Student: How does a binder grip a site where small hydrophobic side chains lie among charged groups and exposed backbone? The target is L-rhamnose mutarotase from an unclassified Microbacterium, and the binder is a nanobody.

Target sequence: MSTVVEGYRTRLRHGAAERYARTHARIPEHLHAALTRCGLVRWRIWVDGETVFHVIETRDGRERMVERMSALPQVDPAWDAAIAALVDDDPDGSAPLPLVWDSILG

Starting nanobody: QVQLVESGGGLVQAGDSLRLSCAASGRTSGVIKLGWFRQAPGKERERVASILRNSDETDYADSVKGRFTISRDNAKRTLYLQMNTLKPEDTAVYYCAARAIVGATYWGQGTQVTVSS

In silico complex, binder last:
């Protein structure tokens, strides 16, 4: 089966970029395992100032992965709290970015 | 999916108070932060207040500090916004928002608050 690759952008609170990068330097093994069980194939994150770019590959889409994760008991409350303290309140939400070109598909 | 439904809006006079409520249903275990936003006609949607799911850490827009208070009741799956000393400038549609894991955000339909002078 083919996977789904999506790009999206999130925002960090002022000054949070270094802490955000350090937090992601070692993601807890049980959290990574839960994400994989829920459909994650590959997730790459780039930070530029207070803007965070994501490219996420999942079995059937980020939305479905989030639904599966949300149906579980909270996997890592401490990690969730740490991330929540670093992210900004984005009035535009975190809608997927439109794909404008793919060198393989055209 | 998380569904959010706001209530408590209405028409009030300057100086009055209102309390907004937001009922959350569905699969809420992935929610990490909650907030209130507002949008006046012809303006961009702006953050009013936010609160972390697992602590009492809050953040407020400068324009509402000291007048508005965000709170939540996790057992009832309800978010509140107490709005005191309302001004005509507070007139807007108020939206409840839930930030989930993996960067997803869910929005309510909004409730109108109108403050007459």
């Amino acid at each position: 089966m083919s996977t789904v690759v999506e790009g999206y952008r999130t925002r960090l609170r002022h000054g949070a970029a270094e802490r955000y990068a350090r937090t992601h330097a070692r993601i807890p093994e049980h959290l990574h395992a839960a994400l994989t069980r829920c459909g994650l194939v590959r997730w790459r994150i780039w930070v530029d100032g207070e803007t965070v770019f994501h490219v996420i590959e999942t079995r059937d889409g980020r939305e479905r992965m989030v639904e599966r994760m949300s149906a579980l008991p909270q996997v890592d409350p401490a990690w969730d709290a740490a991330i929540a303290a670093l992210v900004d309140d984005d009035p535009d939400g975190s809608a997927p970015l439109p794909l404008v070109w793919d060198s393989i598909l055209g | 999916q998380v569904q959010l439904v706001e209530s408590g809006g209405g028409l009030v006079q300057a100086g009055d108070s209102l309390r907004l409520s937001c009922a959350a249903s569905g699969r809420t275990s992935g929610v990490i932060k909650l907030g209130w936003f507002r949008q006046a006609p012809g303006k961009e949607r702006e953050r009013v207040a936010s609160i972390l799911r697992n602590s009492d850490e809050t953040d407020y827009a400068d324009s509402v500090k000291g007048r508005f208070t965000i709170s939540r009741d996790n057992a009832k799956r309800t978010l509140y916004l107490q709005m005191n000393t309302l001004k005509p400038e507070d007139t807007a549609v108020y939206y409840c928002a839930a930030r989930a894991i993996v960067g997803a955000t869910y929005w309510g339909q909004g409730t109108q608050v109108t403050v007459s002078s």

Tutor: It has to cover the nonpolar patches while offering partners to the polar groups it takes away from water. All structures and outcomes here are computed predictions, with no binding measurements behind them. Numbering runs sequentially along each chain, not by an antibody scheme. Each candidate is an edit of the best design so far, the reference, and is judged against it.

Student: What does R53->H do in the nanobody's CDR2?

Tutor: It is predicted to impair binding severely. The arginine only grazes target Q74, yet with histidine the nanobody cannot be placed reliably. So light a contact does not explain the loss.

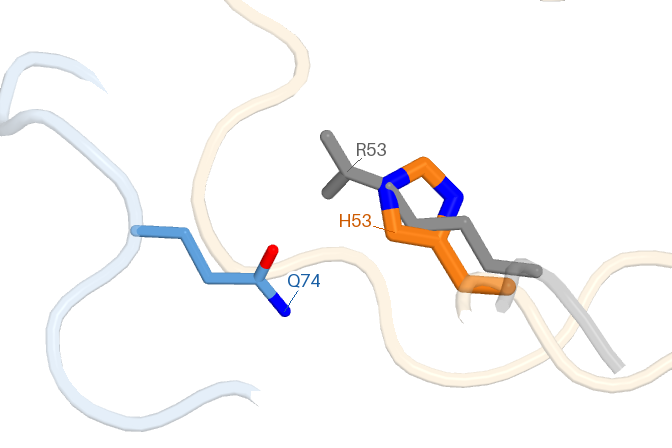
R53->H near target Q74, with the old side chain in gray, the new one in orange and the target in blue. In every panel, a dashed line is a polar contact in that particular model; the text counts only contacts that most of the models share.

Student: And R99->S, in CDR3?

Tutor: That candidate is a far poorer predicted binder. The arginine lies against target V87 and hydrogen-bonds to the backbone of target D88, whereas serine yields no dependable complex. It may simply be too short to reach that loop.

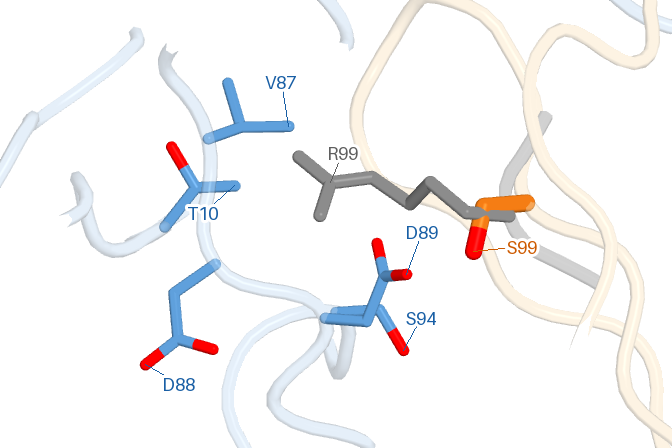
R99->S with target V87, D88 and D89.

Student: How does S29->V fare in CDR1?

Tutor: It is computed to be highly unfavorable. Serine hydrogen-bonds to the backbone of target S70 and L72. Valine has no hydroxyl to offer, which may be why the bound arrangement becomes uncertain.

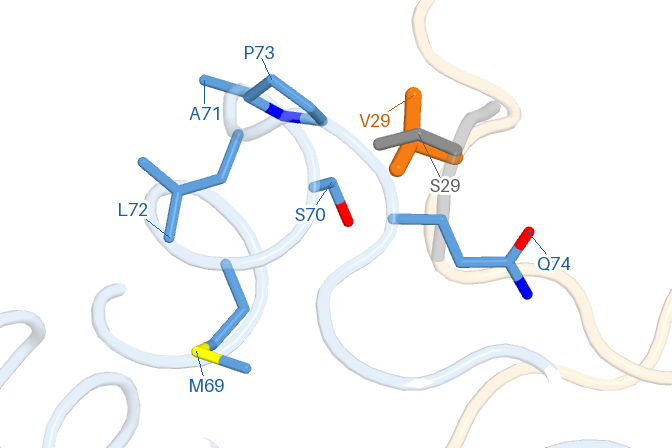
S29->V beside the target stretch from M69 to Q74.

Student: Tyrosine has a hydroxyl. What about S29->Y?

Tutor: It too is expected to reduce affinity sharply, and no trustworthy placement emerges. Its hydroxyl sits at the end of a large ring, probably too far out to reproduce the serine's bonds.

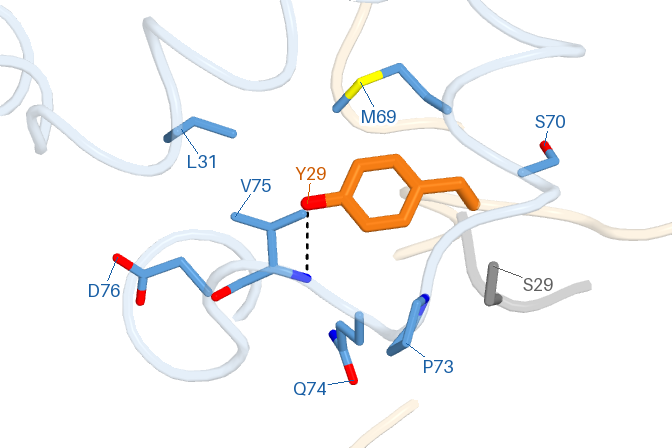
S29->Y with target M69, S70, P73 and Q74.

Student: What happens with A104->V in CDR3?

Tutor: This is predicted to improve binding greatly, and the candidate becomes the reference. Alanine touches only target V66, while valine also meets R62 and E63 on the same helix. Binder I101 gains contact with target V66, and binder G103 switches its backbone hydrogen bond from target S94 to R62. The added methyl groups plausibly seat the loop more snugly, since even charged residues offer carbon stems to rest against.

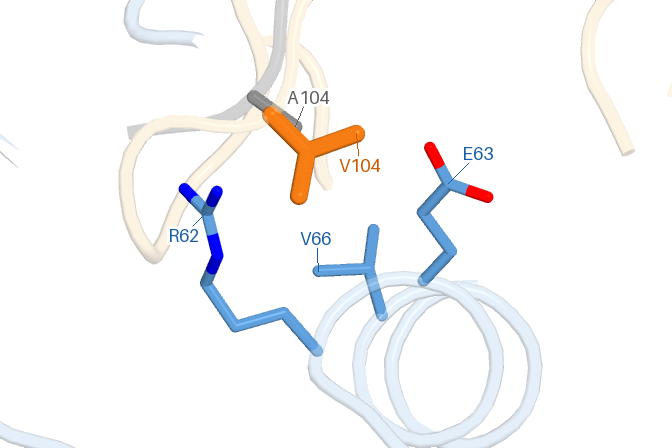
A104->V with target R62, E63 and V66.

Student: Back in CDR2, what comes of R53->P?

Tutor: It is predicted to be harmful. Proline gives up the arginine's glancing touch on target Q74 and finds no lasting partner. Elsewhere, binder E57 loses its salt bridge to target R13, and binder S29 and I101 lose packing on target Q74 and V66, although binder V102 gains target I56. Proline restricts the backbone, so the effect may come through loop shape.

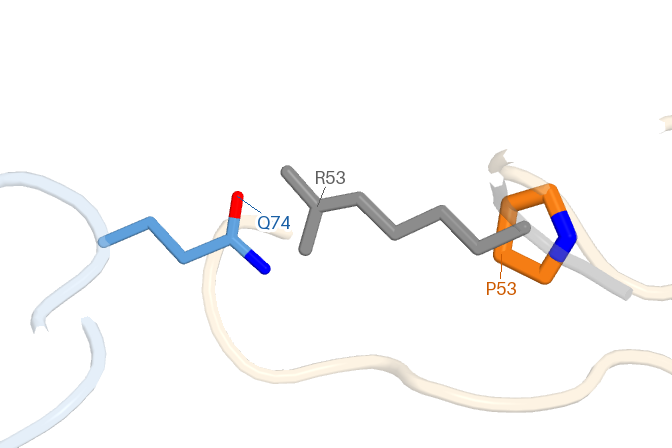
R53->P beside target Q74.

Student: How does R99->H compare with the reference?

Tutor: It makes a much poorer predicted binder. Arginine rests on target V87 in this reference, but histidine only brushes target D89. Binder K33 gains contact with target A84, while binder I101 loses target V66. A compact ring seems a poor substitute for a long, flexible chain.

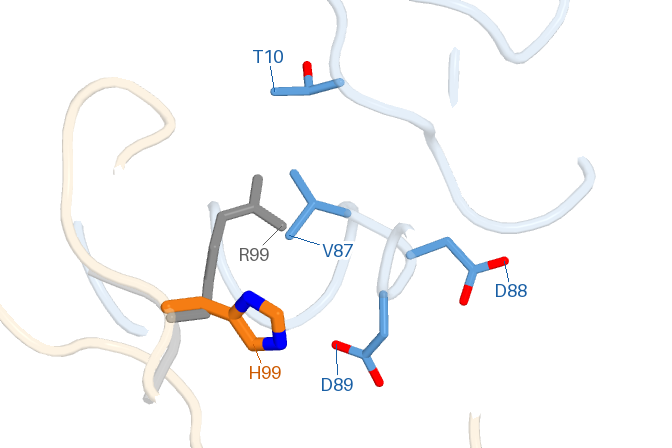
R99->H with target T10, V87, D88 and D89.

Student: L52->I swaps one isomer for another in CDR2. What is the result?

Tutor: The edit is expected to enhance affinity, and it joins V104 in the reference. Leucine covers target A84 and A85; isoleucine keeps both and adds A81. Binder K33 also engages target A84, and binder N54 hydrogen-bonds to target Q74, though binder V102 loses target M65 and V66. Branching closer to the backbone may suit this alanine-rich helix face.

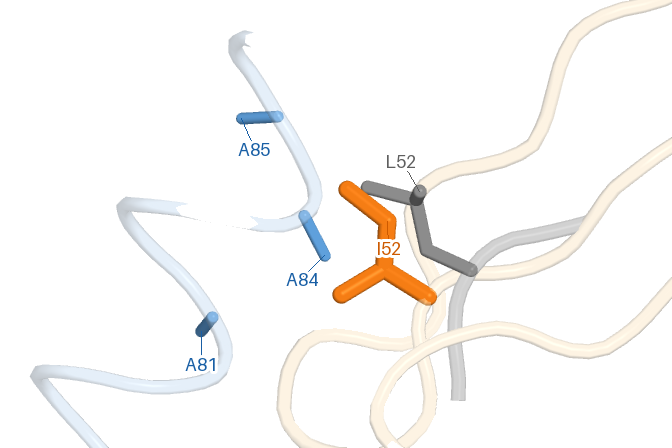
L52->I against target A81, A84 and A85.

Student: And I52->G at the same position?

Tutor: That is computed to be strongly unfavorable, with no convincing model of the complex. Glycine removes the side chain covering those target alanines and makes the backbone more flexible. Either could contribute.

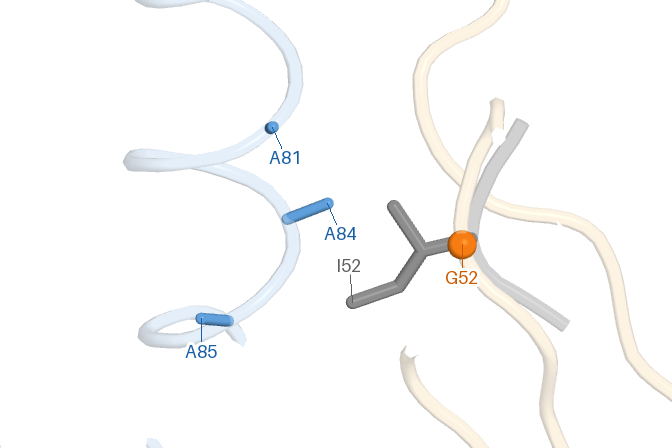
I52->G with target A81, A84 and A85.

Student: What if the position carries a charge, with I52->D?

Tutor: Binding is predicted to be badly impaired. Aspartate forms a salt bridge with target R13 and still touches A84, but leaves A81 and A85. Binder N54 also loses its contacts with target Q74 and P77. A carboxylate is costly to strip of water beside methyl groups, and the salt bridge apparently cannot repay that.

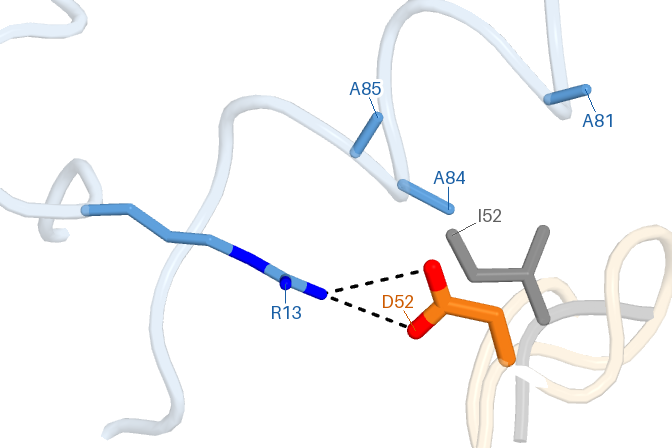
I52->D with target R13, A81, A84 and A85.

Student: What does V104->F do in CDR3?

Tutor: It is predicted to be harmless but no real gain, so valine stays. In this reference valine contacts target V66, whereas the ring lies on target E63. Binder V102 regains target M65 and V66, but CDR1 loses contacts with target S70 and Q74. The extra bulk seems to trade one set of contacts for another.

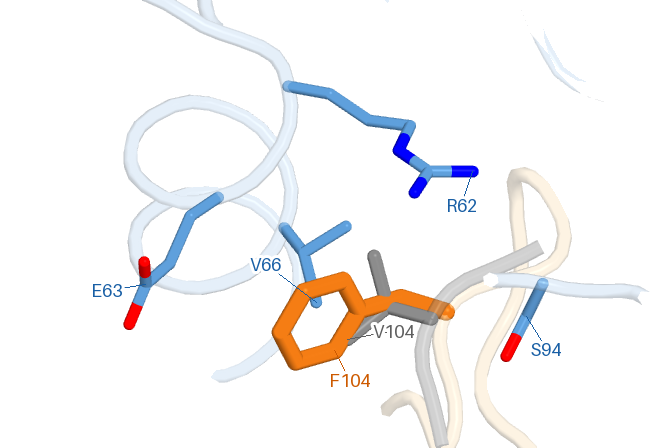
V104->F with target R62, E63, V66 and S94.

Student: How about R99->T?

Tutor: Threonine is expected to reduce affinity. The arginine's contacts with target V87 and D88 vanish, and the shorter side chain makes no consistent contact of its own. Neighboring CDR3 residues gain packing on target E63, M65 and V66, evidently without making up the difference.

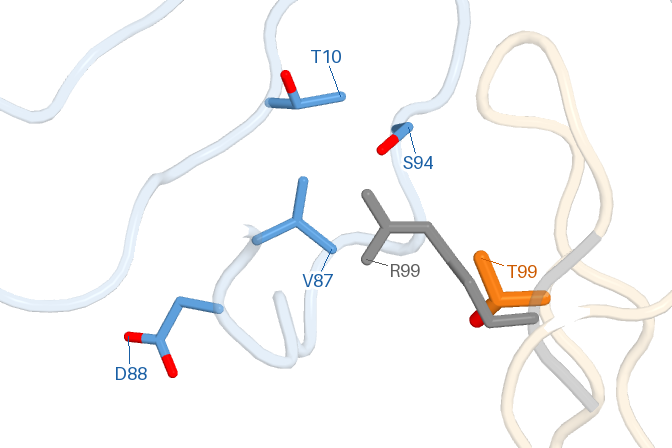
R99->T with target T10, V87, D88 and S94.

Student: What does S29->V give now that the reference carries V104 and I52?

Tutor: It is still predicted to be harmful, though less drastically. Here serine hydrogen-bonds to the backbone of target M69, S70 and L72. Valine preserves the packing against target S70 and Q74 but makes none of those bonds, which suggests that the hydroxyl matters beyond the space it fills.

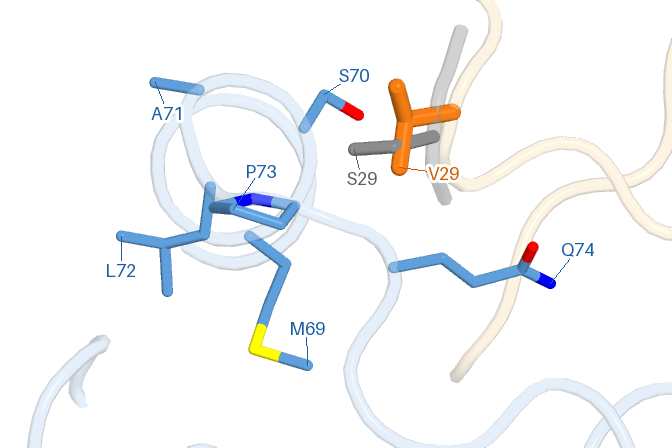
S29->V with target M69, S70, L72 and Q74.

Student: And R99->V?

Tutor: This candidate is a poorer predicted binder. Like threonine, valine loses target V87 and D88 and has no stable partner, despite gains elsewhere in CDR3 along the target helix. These side chains share a shape but differ in polarity, so insufficient reach is the likelier problem.

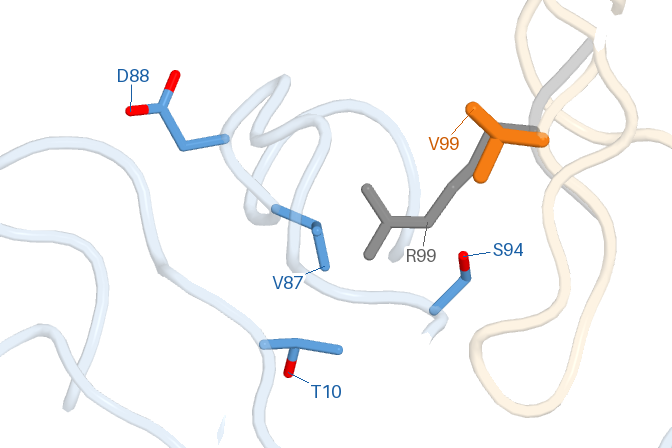
R99->V near target V87 and D88.

Student: Further along CDR3, what is the effect of Y106->R?

Tutor: It is computed to be about neutral, and the reference keeps tyrosine. The ring's contact with target V66 gives way to a salt bridge with target E63, while nearby contacts are both gained and lost. Water competes for surface charges, so the ion pair may be worth no more than the packing it replaces.

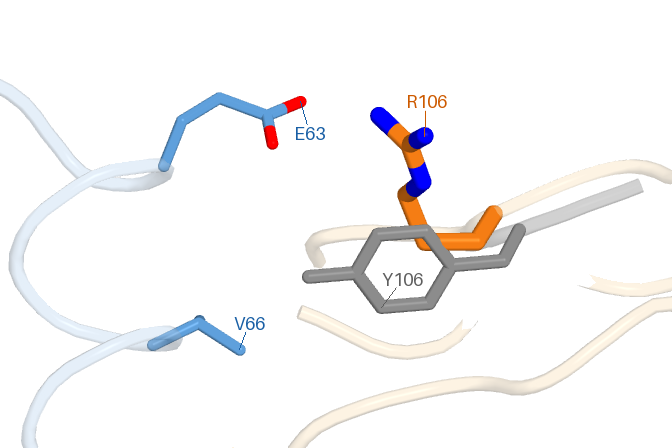
Y106->R with target E63 and V66.

Student: What about G30->T in CDR1?

Tutor: It is predicted to be helpful and is carried into the reference. Glycine offers a backbone hydrogen bond to target S70; threonine instead nestles against target V66, M69 and S70. Binder S29 shifts its packing from target S70 to P73, and binder V102 recovers target M65 and V66. The new side chain probably covers partly hydrophobic surface that glycine leaves open.

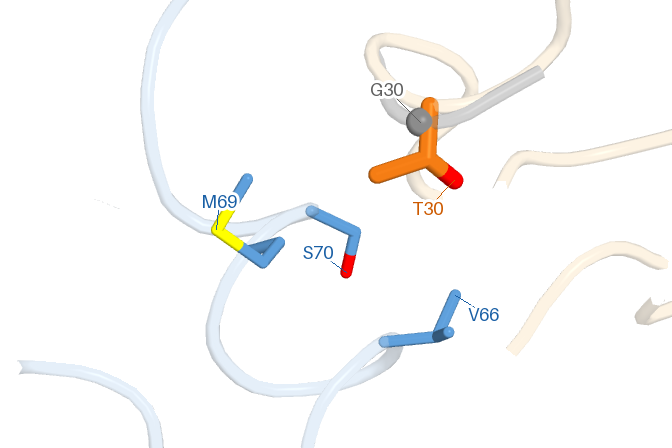
G30->T against target V66, M69 and S70.

Student: How does R99->Q turn out?

Tutor: Predicted binding is essentially unchanged, so arginine remains. Glutamine only skims target V87 and D88, where arginine packs and hydrogen-bonds. Neither the charge nor that bond therefore looks essential in this reference. A long, flexible side chain may be enough, although the other replacements are judged against different references.

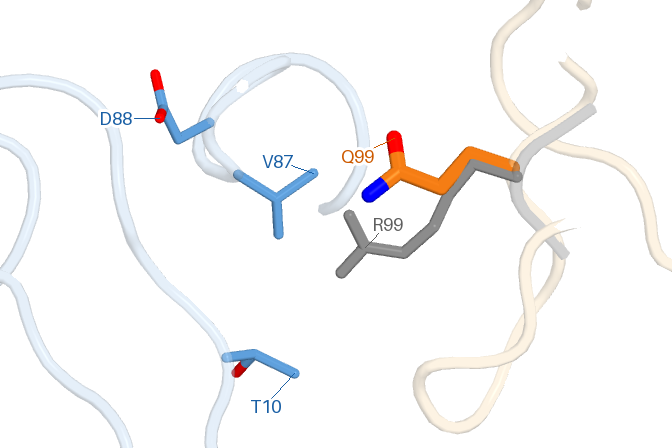
R99->Q with target T10, V87 and D88.

Student: And K33->M, in CDR1?

Tutor: That edit is computed to be unfavorable. Lysine hydrogen-bonds to the backbone of target A84 and V87 and forms a salt bridge with target D89. Methionine makes only faint contact with those residues and target R13, while binder R47 moves its salt bridge from target D89 to D88. Since methionine is similar in size, the missing ammonium group is the likely cause.

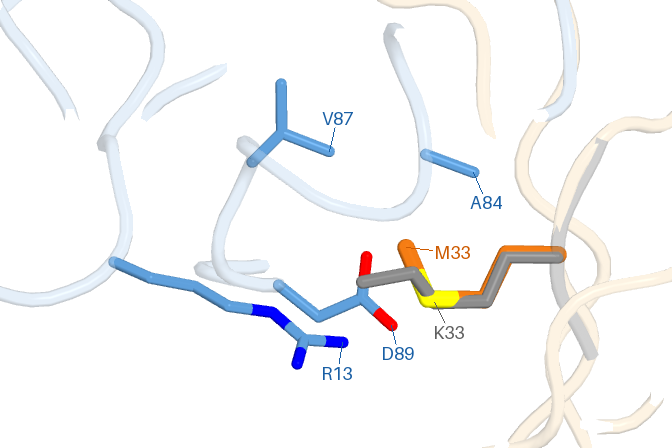
K33->M with target R13, A84, V87 and D89.

Student: Which design comes out best overall?

Tutor: The one carrying G30->T/L52->I/A104->V. It is a far better predicted binder than the starting nanobody, and its interface is modelled with confidence.

Final sequence: QVQLVESGGGLVQAGDSLRLSCAASGRTSTVIKLGWFRQAPGKERERVASIIRNSDETDYADSVKGRFTISRDNAKRTLYLQMNTLKPEDTAVYYCAARAIVGVTYWGQGTQVTVSS

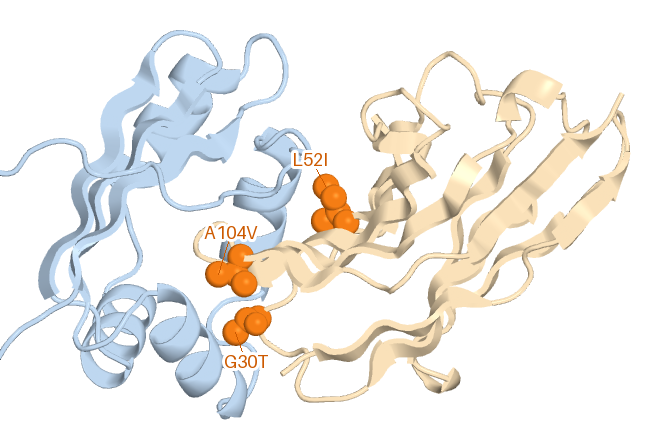
The final complex, with the target in pale blue, the binder in pale orange and the side chains of G30->T/L52->I/A104->V as orange spheres.

Student: So what does this target want from a binder?

Tutor: The predictions favor compact, branched side chains against its helices: threonine at binder position 30, isoleucine at 52 and valine at 104. They accompany binder I101 and V102, which in the model cover the patch around target W43, M65, V66 and M69, though no edit tests those two.

Where the target presents backbone and acidic groups, the predictions favor well-placed polar partners: a small serine at binder position 29, lysine at 33, and a long arginine or glutamine at 99. They also favor keeping binder R53, for reasons its contacts leave unclear.

On the binder, they argue against valine or tyrosine at 29, methionine at 33, glycine or aspartate at 52, and short side chains or histidine at 99. An aromatic ring at 104 or a salt bridge from 106 brings no predicted advantage, so a close fit appears to matter more here than added bulk or charge.